A lone tyrosine, set in a loop beside helices bearing both hydrophobic and charged side chains, is the most distinctive residue of the site examined here. The target was a PhoU domain-containing protein from Marinilabiliales, possibly a single domain of it, and the binder was a 66-residue minibinder. All structures and binding effects were computed rather than measured, and they may be mistaken.

Target sequence: MDQSQMNRKHMIEATVTYLDENATIWQSIAKIGEVKNKIGNISLAINDAAELQSDSKVTMGKVKLTLKRTICEKADIVNDIVEVYAVMNSKDKLAGKMADSASDLFKMKNDDMLRRVKLIIGKATDLQEPLAADYGLNTEQVSDLKADYDHFLELNGQPREYQIKSSMATHSLEELFTEANDLLSNQLDNLIKIFKRRDANFYHGYLKARMVVDY

Starting binder sequence: SKMNSAERIRLLMYLVSKNVKAAQEAKRAANGLEDVPVGDVELTDDEEEAAIRKAFEQLREILKQQ

Predicted structure:
């Protein structure tokens, strides 16, 4: 969870706490209680998601290594099909370029492996019609390999010691923060405005609790 | 609504963490290791790799829904 998310989480907690401490002022307005409880439940869910983020020993390096192995296995299947085509059509240079095993590809440096896999994908794509018609190439095999290749490119710049904790629950966390912000901005803030004149001290305390503070 | 690259990486790492913990919980239960914290249950390289591969499959399925 990044610093911006931590600051927003602290604001959500401060707002809920402030309302709980001043319940006698607003408790007669049932909608305030209803919205506060929804926000409180989201705050607990944010805590649970953040806790899951902190406990894994799996690094980005291990994830990249596993993906590299998967790519090399899929690429070997595809390049064997292209190799057979090349041999049967007397394309000796192409056959030589398609001769790497999964192990051969895995032993390459990452940049070299990526260049060779790009070549394999490119040749399989260029020859898609004859390979599918006469050599049993499944188009899903090429598209699955391409998807894994593209995903490895996304991971390739990431620090190898990167822990799962900083990546945990990003989609789930951002959905939770979005939902909490919607409830705060579109419902709770408007309900609390009832007190702007009726109890100005309570209202201004609410505004202070709602402030996102940099820590 | 489509995730950017950073969001996809974060979701992937979340799925990996969840699958690793699920595998540790299952192994802990199967081996009677109730006195060992779940996070301290050791997975073999193959078990860990399986959890990671499952996360890639889960991510692929999530992206198909967009």

The starting binder engaged the site with two helices. From helix 1, Ile9, Leu12, Met13, Val16 and Val20 covered a hydrophobic patch formed by target Val58, Met60, Val63 and Leu155, while Arg8 paired with target Glu154. From helix 2, Ile52 and Phe56 extended this core, and Glu48, Glu49, Arg53 and Arg60 formed salt bridges with target Lys62, Arg69, Glu73 and Asp148, respectively. Each mutant was built on the best design so far, termed the working design, and compared with it.

## Mutant 1

Bearing Tyr14 to Phe, Gly39 to Ile and Glu48 to Lys, the binder was predicted to bind with essentially unchanged strength. Position 14 stayed off the target, and loop position 39 lost a faint contact with target Lys57. Lys48 still lay against target Val58 but gave up the salt bridge to target Lys62. Binder Asp45 took over that pairing, which may have offset the loss. The mutations were not kept.

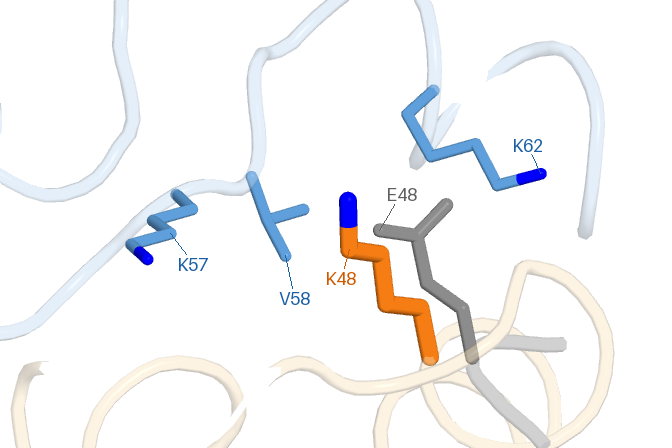
Glu48 to Lys beside target Lys57, Val58 and Lys62, with the old side chain in gray, the new one in orange and target residues in blue. Each close-up shows one of several predicted models, with close polar atoms joined by dashes; the text counts only contacts that most of the models share.

## Mutant 2

Once Tyr14 to Arg was introduced, the binder became neither tighter nor weaker in the prediction. The tyrosine had made no lasting contact from helix 1, whereas the arginine formed a salt bridge with target Glu51. Exposed ion pairs compete with water and often contribute little, which may explain the result. Tyr14 was retained.

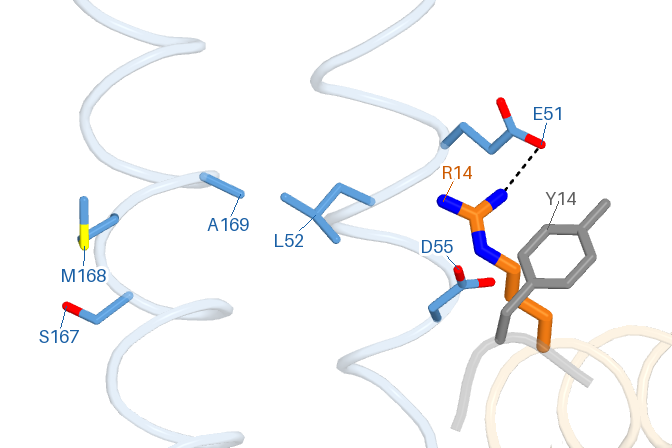
Tyr14 to Arg near target Glu51, Leu52 and Asp55.

## Mutant 3

The variant with Ser5 to Asp, Glu7 to Val and Leu59 to Tyr was predicted to bind less strongly than the working design. It could not be placed reliably on the target. Previously, Ser5 had grazed target Glu154, Glu7 had been free, and Leu59 had rested against target His151. Repulsion between Asp5 and that glutamate, or crowding by Tyr59, could have contributed, but neither was tested alone. The set was discarded.

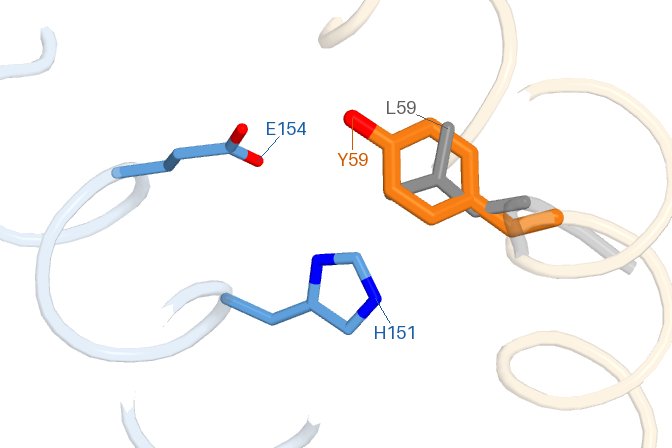
Leu59 to Tyr beside target His151 and Glu154.

## Mutant 4

Bearing Arg10 to Asn, Leu11 to Trp and Ser17 to Leu, the binder was predicted to bind more strongly. None of these helix 1 positions had held a steady contact before, but in a shifted pose all did. Asn10 met target His171 and made a backbone hydrogen bond with target Ser172. Trp11 lay against target Glu175 and Leu176, hydrogen bonding to the former, and Leu17 settled among target Leu52, Ser56 and Ile164.

The broader footprint apparently outweighed lost contacts with target Val58, Val63 and Leu155, although no single mutation could be credited. This mutant became the working design.

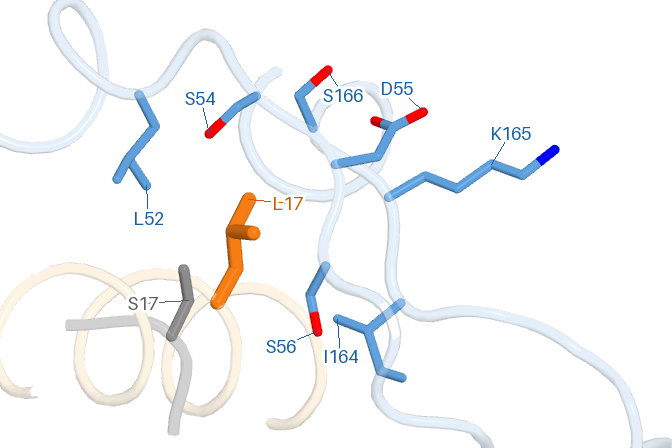
Ser17 to Leu among target Leu52, Ser56 and Ile164.

## Mutant 5

Once Tyr14 to Lys, Lys18 to Ala and Phe56 to Met were introduced, the binder became weaker in the prediction. In the shifted pose, Tyr14 had contacted target Ala49, Leu52, Ala169 and Ser172, and Lys18 had touched target Asp48; both replacements disengaged. Met56 kept target Leu67 and gained Thr66, but left Val63, His151 and Leu155. The reduced helix 1 packing was a plausible, unisolated cause. None of the mutations was kept.

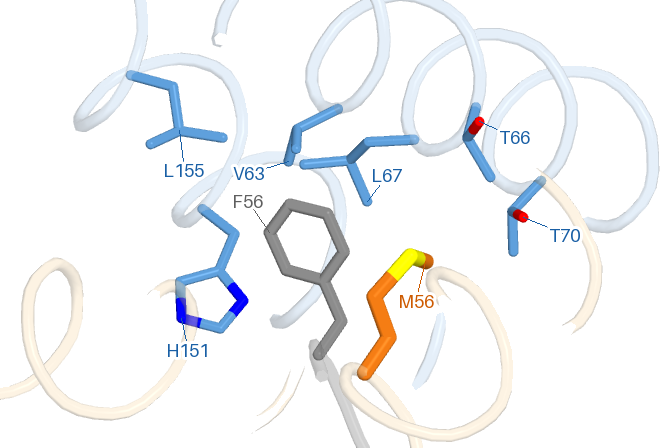
Phe56 to Met near target Val63, Thr66, Leu67, His151 and Leu155.

## Mutant 6

The Lys21 to Ala variant was expected to bind about as strongly as the working design. On helix 1, the lysine had hydrogen bonded to the backbone of target Glu51 and leaned on target Leu52. Alanine did neither, suggesting that these peripheral contacts were dispensable. Lys21 stayed.

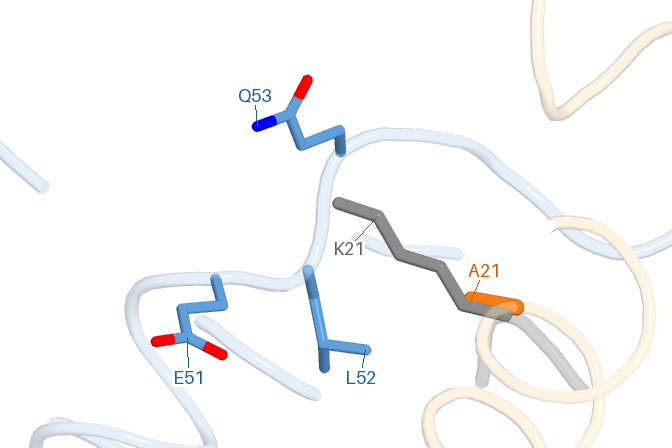
Lys21 to Ala beside target Glu51, Leu52 and Gln53.

## Mutant 7

Bearing the Met13 to Glu substitution, the binder was predicted to bind more strongly. The methionine had lain among target Met60, Ile164 and Met168. Glutamate kept the Ile164 contact and both touched and hydrogen bonded to Tyr162, the target's loop tyrosine. A carboxylate is a good acceptor for a tyrosine hydroxyl, and nearby target Lys165 may also have favored negative charge. Binder Tyr14 meanwhile exchanged several partners for target Met168. Glu13 was carried forward.

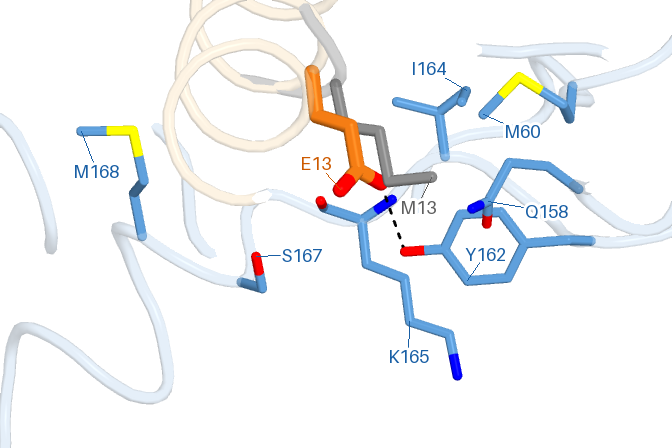
Met13 to Glu near target Met60, Tyr162, Ile164 and Lys165.

## Mutant 8

Once Glu49 to Leu was introduced, the binder became much weaker in the prediction. No dependable binding mode emerged. From helix 2, the glutamate had rested on target Thr66 and paired with target Arg69. Leucine cannot supply that countercharge, which probably accounted for the decline. Glu49 was retained.

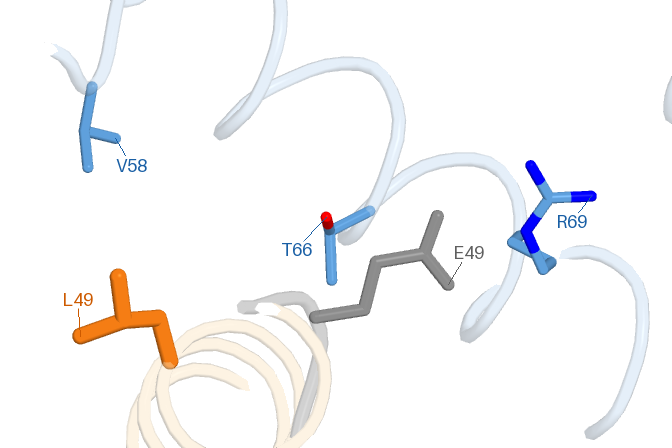
Glu49 to Leu, overlaid on the earlier design's pose, beside target Thr66 and Arg69.

## Mutant 9

The variant with Arg8 to His, Glu48 to Trp and Glu49 to Gln was predicted to bind far less strongly than the working design. Its position on the target was uncertain. The original residues had formed salt bridges with target Glu154, Lys62 and Arg69, respectively, and all were replaced by largely neutral side chains. Mutant 8 suggested that losing the charge at position 49 might have sufficed. The set was dropped.

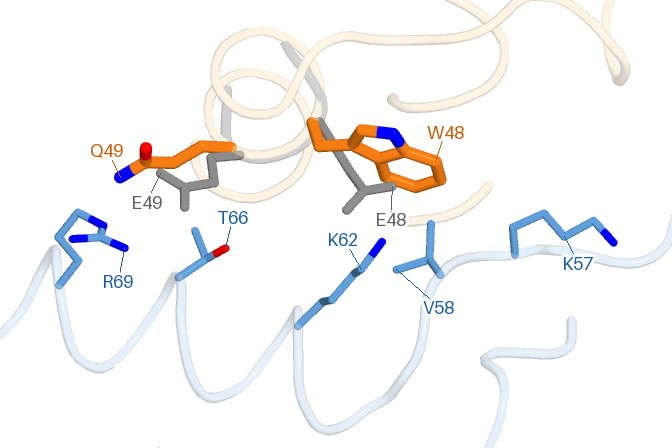
Glu48 to Trp and Glu49 to Gln, overlaid on the earlier design's pose, near target Val58, Lys62 and Arg69.

## Mutant 10

Bearing the Leu17 to Phe substitution, the binder was predicted to bind less strongly. Leucine had fitted against target Ser56, Ile164, Lys165 and Ser166. The ring kept both serines but traded Ile164 and Lys165 for target Leu52 and Gln53, while binder Asn10 lost target Met168. The larger, flatter side chain seemingly fitted this loop less well, and Leu17 stayed.

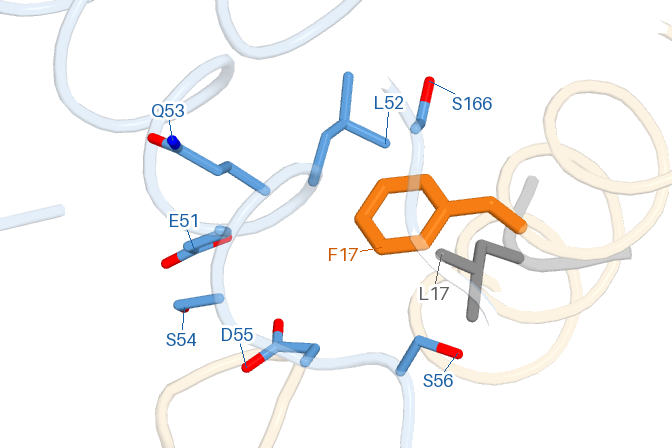
Leu17 to Phe near target Leu52, Gln53, Ser56 and Ser166.

## Mutant 11

Once Val16 to Trp, Leu17 to Val and Glu48 to Asn were introduced, the binder became much weaker in the prediction. The complex could not be modelled with confidence. Tryptophan may have been too bulky where Val16 had met target Val63, valine too short to reach the target loop around Ile164, and asparagine could not form a salt bridge with target Lys62. These effects were inseparable, and the mutant was set aside.

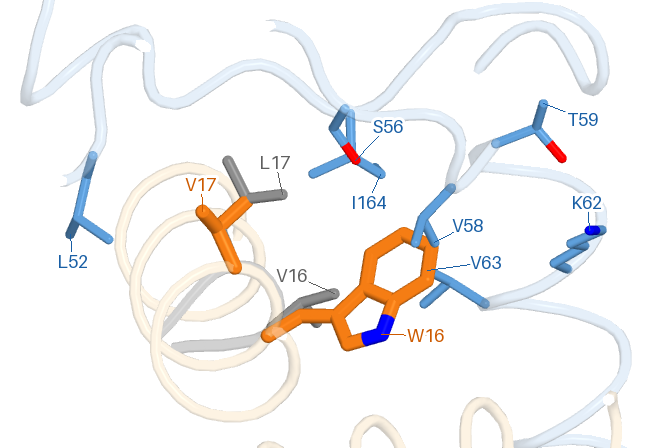
Val16 to Trp and Leu17 to Val, overlaid on the earlier design's pose, near target Val58, Val63 and Ile164.

## Mutant 12

The Phe56 to Tyr variant was expected to bind less strongly than the working design. This helix 2 ring had contacted target Val63, Leu67, His151 and Leu155. Tyrosine lost Leu155 and hydrogen bonded to the Val63 backbone, while binder Arg53 lost its hydrogen bond to target Thr70. The new bond may not have repaid the cost of placing a hydroxyl in a mostly nonpolar pocket. The mutation was not adopted.

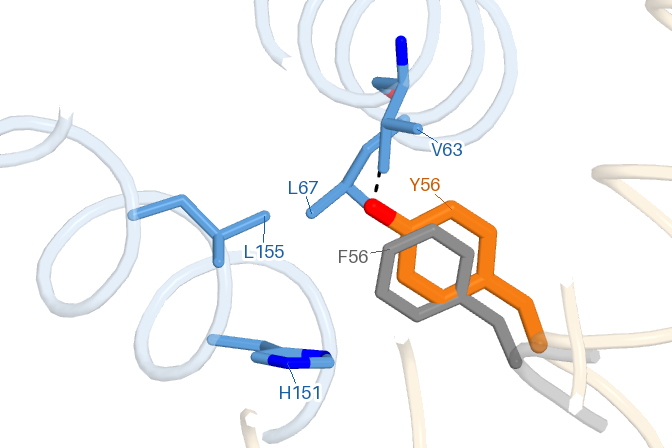
Phe56 to Tyr among target Val63, Leu67, His151 and Leu155.

## Mutant 13

Bearing the Asn10 to Leu substitution, the binder was predicted to bind with unchanged strength. Leucine preserved the asparagine's contact with target Met168 and added target His171, while binder Arg8 lost its packing against target Glu154. This helix 1 position thus appeared to tolerate either a polar or a nonpolar residue. Asn10 remained.

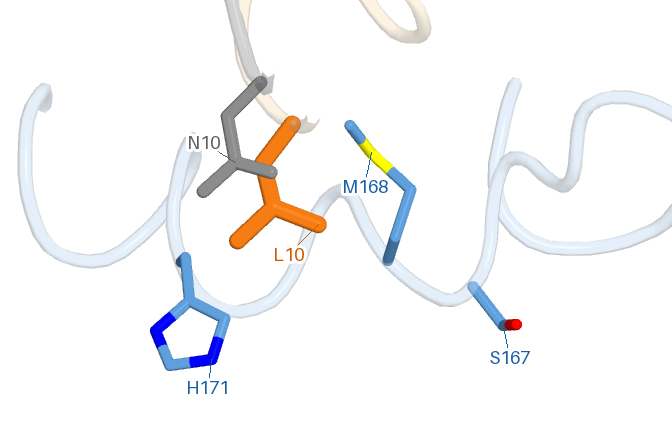
Asn10 to Leu beside target Ser167, Met168 and His171.

## Mutant 14

Once Phe56 to Leu was introduced, the binder became tighter in the prediction. Leucine contacted target Thr66 and Leu67, giving up the ring's contacts with Val63, His151 and Leu155, and binder Leu12 now reached target His151. A compact side chain may have let the helices seat better. However, Met56 had the same partners in mutant 5, where other mutations obscured its effect, so the contacts alone did not explain the gain. Leu56 joined the working design.

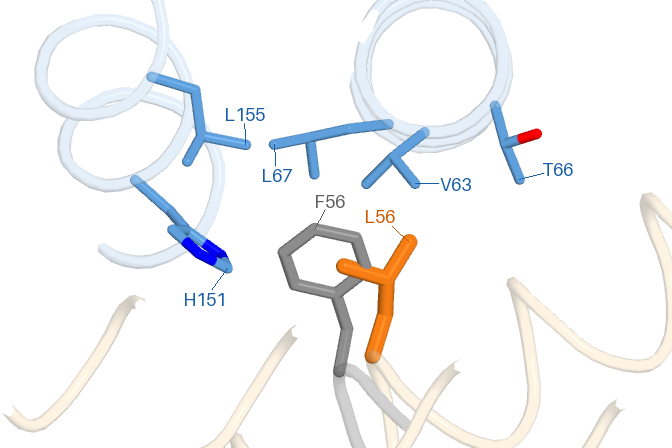
Phe56 to Leu near target Val63, Thr66, Leu67, His151 and Leu155.

## Mutant 15

The variant with Glu13 to Lys, Leu17 to Arg and Arg60 to Ala was predicted to bind far less strongly than the working design. Lys13 hydrogen bonded to target Gln158 in place of Tyr162. Arg17 left target Ile164, Lys165 and Ser166 to pair with target Asp48, and Ala60 forfeited the salt bridge to target Asp148. Binder Asn10, Trp11 and Tyr14 all lost target Met168. The decline could not be assigned to one mutation, and none was kept.

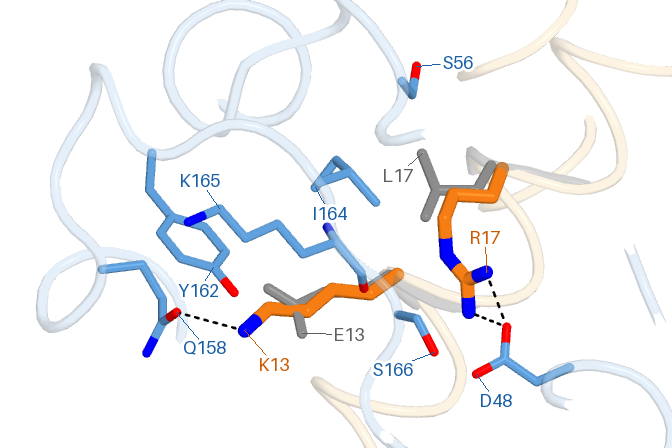
Glu13 to Lys and Leu17 to Arg, with the old binder overlaid on the new pose, near target Asp48, Gln158, Tyr162 and Lys165.

## Mutant 16

Bearing the Glu13 to Arg substitution, the binder was predicted to bind much less strongly. Like the lysine in mutant 15, arginine hydrogen bonded to target Gln158 instead of Tyr162. It also lost contact with target Lys165, and binder Asn10 and Trp11 parted from target Met168. This single mutation supported the inference that the loop preferred an acidic hydrogen bond acceptor to a cation. Glu13 was retained.

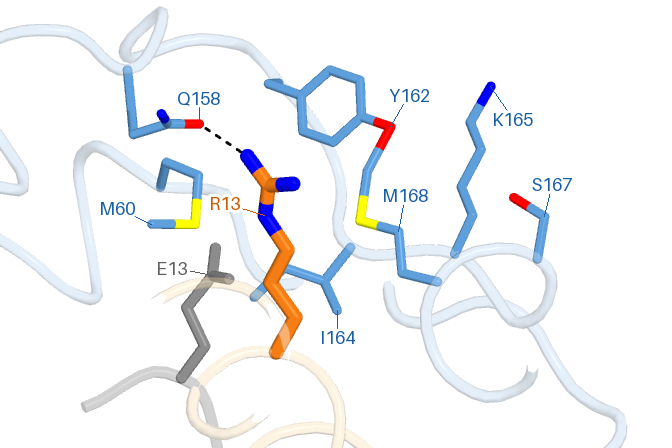
Glu13 to Arg near target Gln158, Tyr162, Ile164, Lys165 and Met168.

## Mutant 17

Once Glu49 to Arg was introduced, the binder became weaker in the prediction. Contact with target Thr66 disappeared, and the salt bridge with target Arg69 gave way to neighboring positive charges. Together with the leucine and glutamine mutants, this pointed to a need for negative charge here, although it did not explain why arginine cost less than leucine. Glu49 stayed.

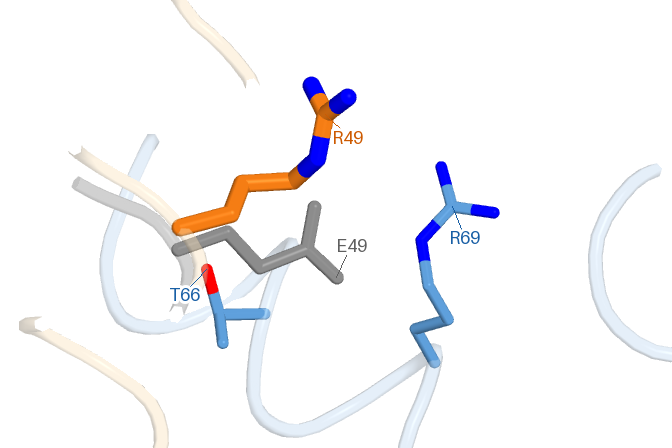
Glu49 to Arg beside target Thr66 and Arg69.

## The final design and the target's preferences

Mutant 14 was the best design overall. It carried Arg10 to Asn, Leu11 to Trp, Met13 to Glu, Ser17 to Leu and Phe56 to Leu, had a confidently modelled interface, and was predicted to bind far more strongly than the starting binder.

Final binder sequence: SKMNSAERINWLEYLVLKNVKAAQEAKRAANGLEDVPVGDVELTDDEEEAAIRKALEQLREILKQQ

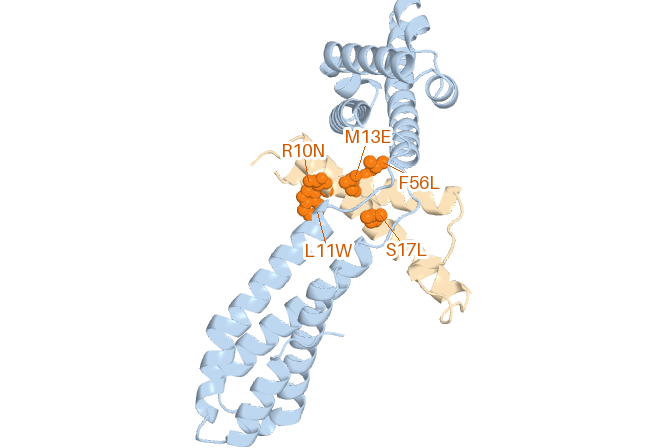
The final complex, with the target in pale blue, the binder in pale orange and side chains that differ from the start as orange spheres.

The predictions favored an aliphatic core, with binder Ile9, Leu12, Val16, Val20, Ile52 and Leu56 covering target Val58, Val63, Thr66, Leu67 and Leu155. Helix 1 extended this surface through Leu17 against target Ile164 to Ser166, and through Asn10, Trp11 and Tyr14 around target Met168.

The clearest polar preferences were for glutamate at binder position 13, facing target Tyr162 and Lys165, and at position 49, facing target Arg69. Binder Arg8, Arg53, Arg60 and Lys64 complemented target Glu154, Glu73, Asp148 and the Glu140/Asp144 pair, respectively, but were not tested singly. Positions 10 and 21 were more forgiving.

The predictions disfavored positive charge at binder position 13, loss of the acid at position 49, and aromatic rings in place of leucine at positions 17 and 56.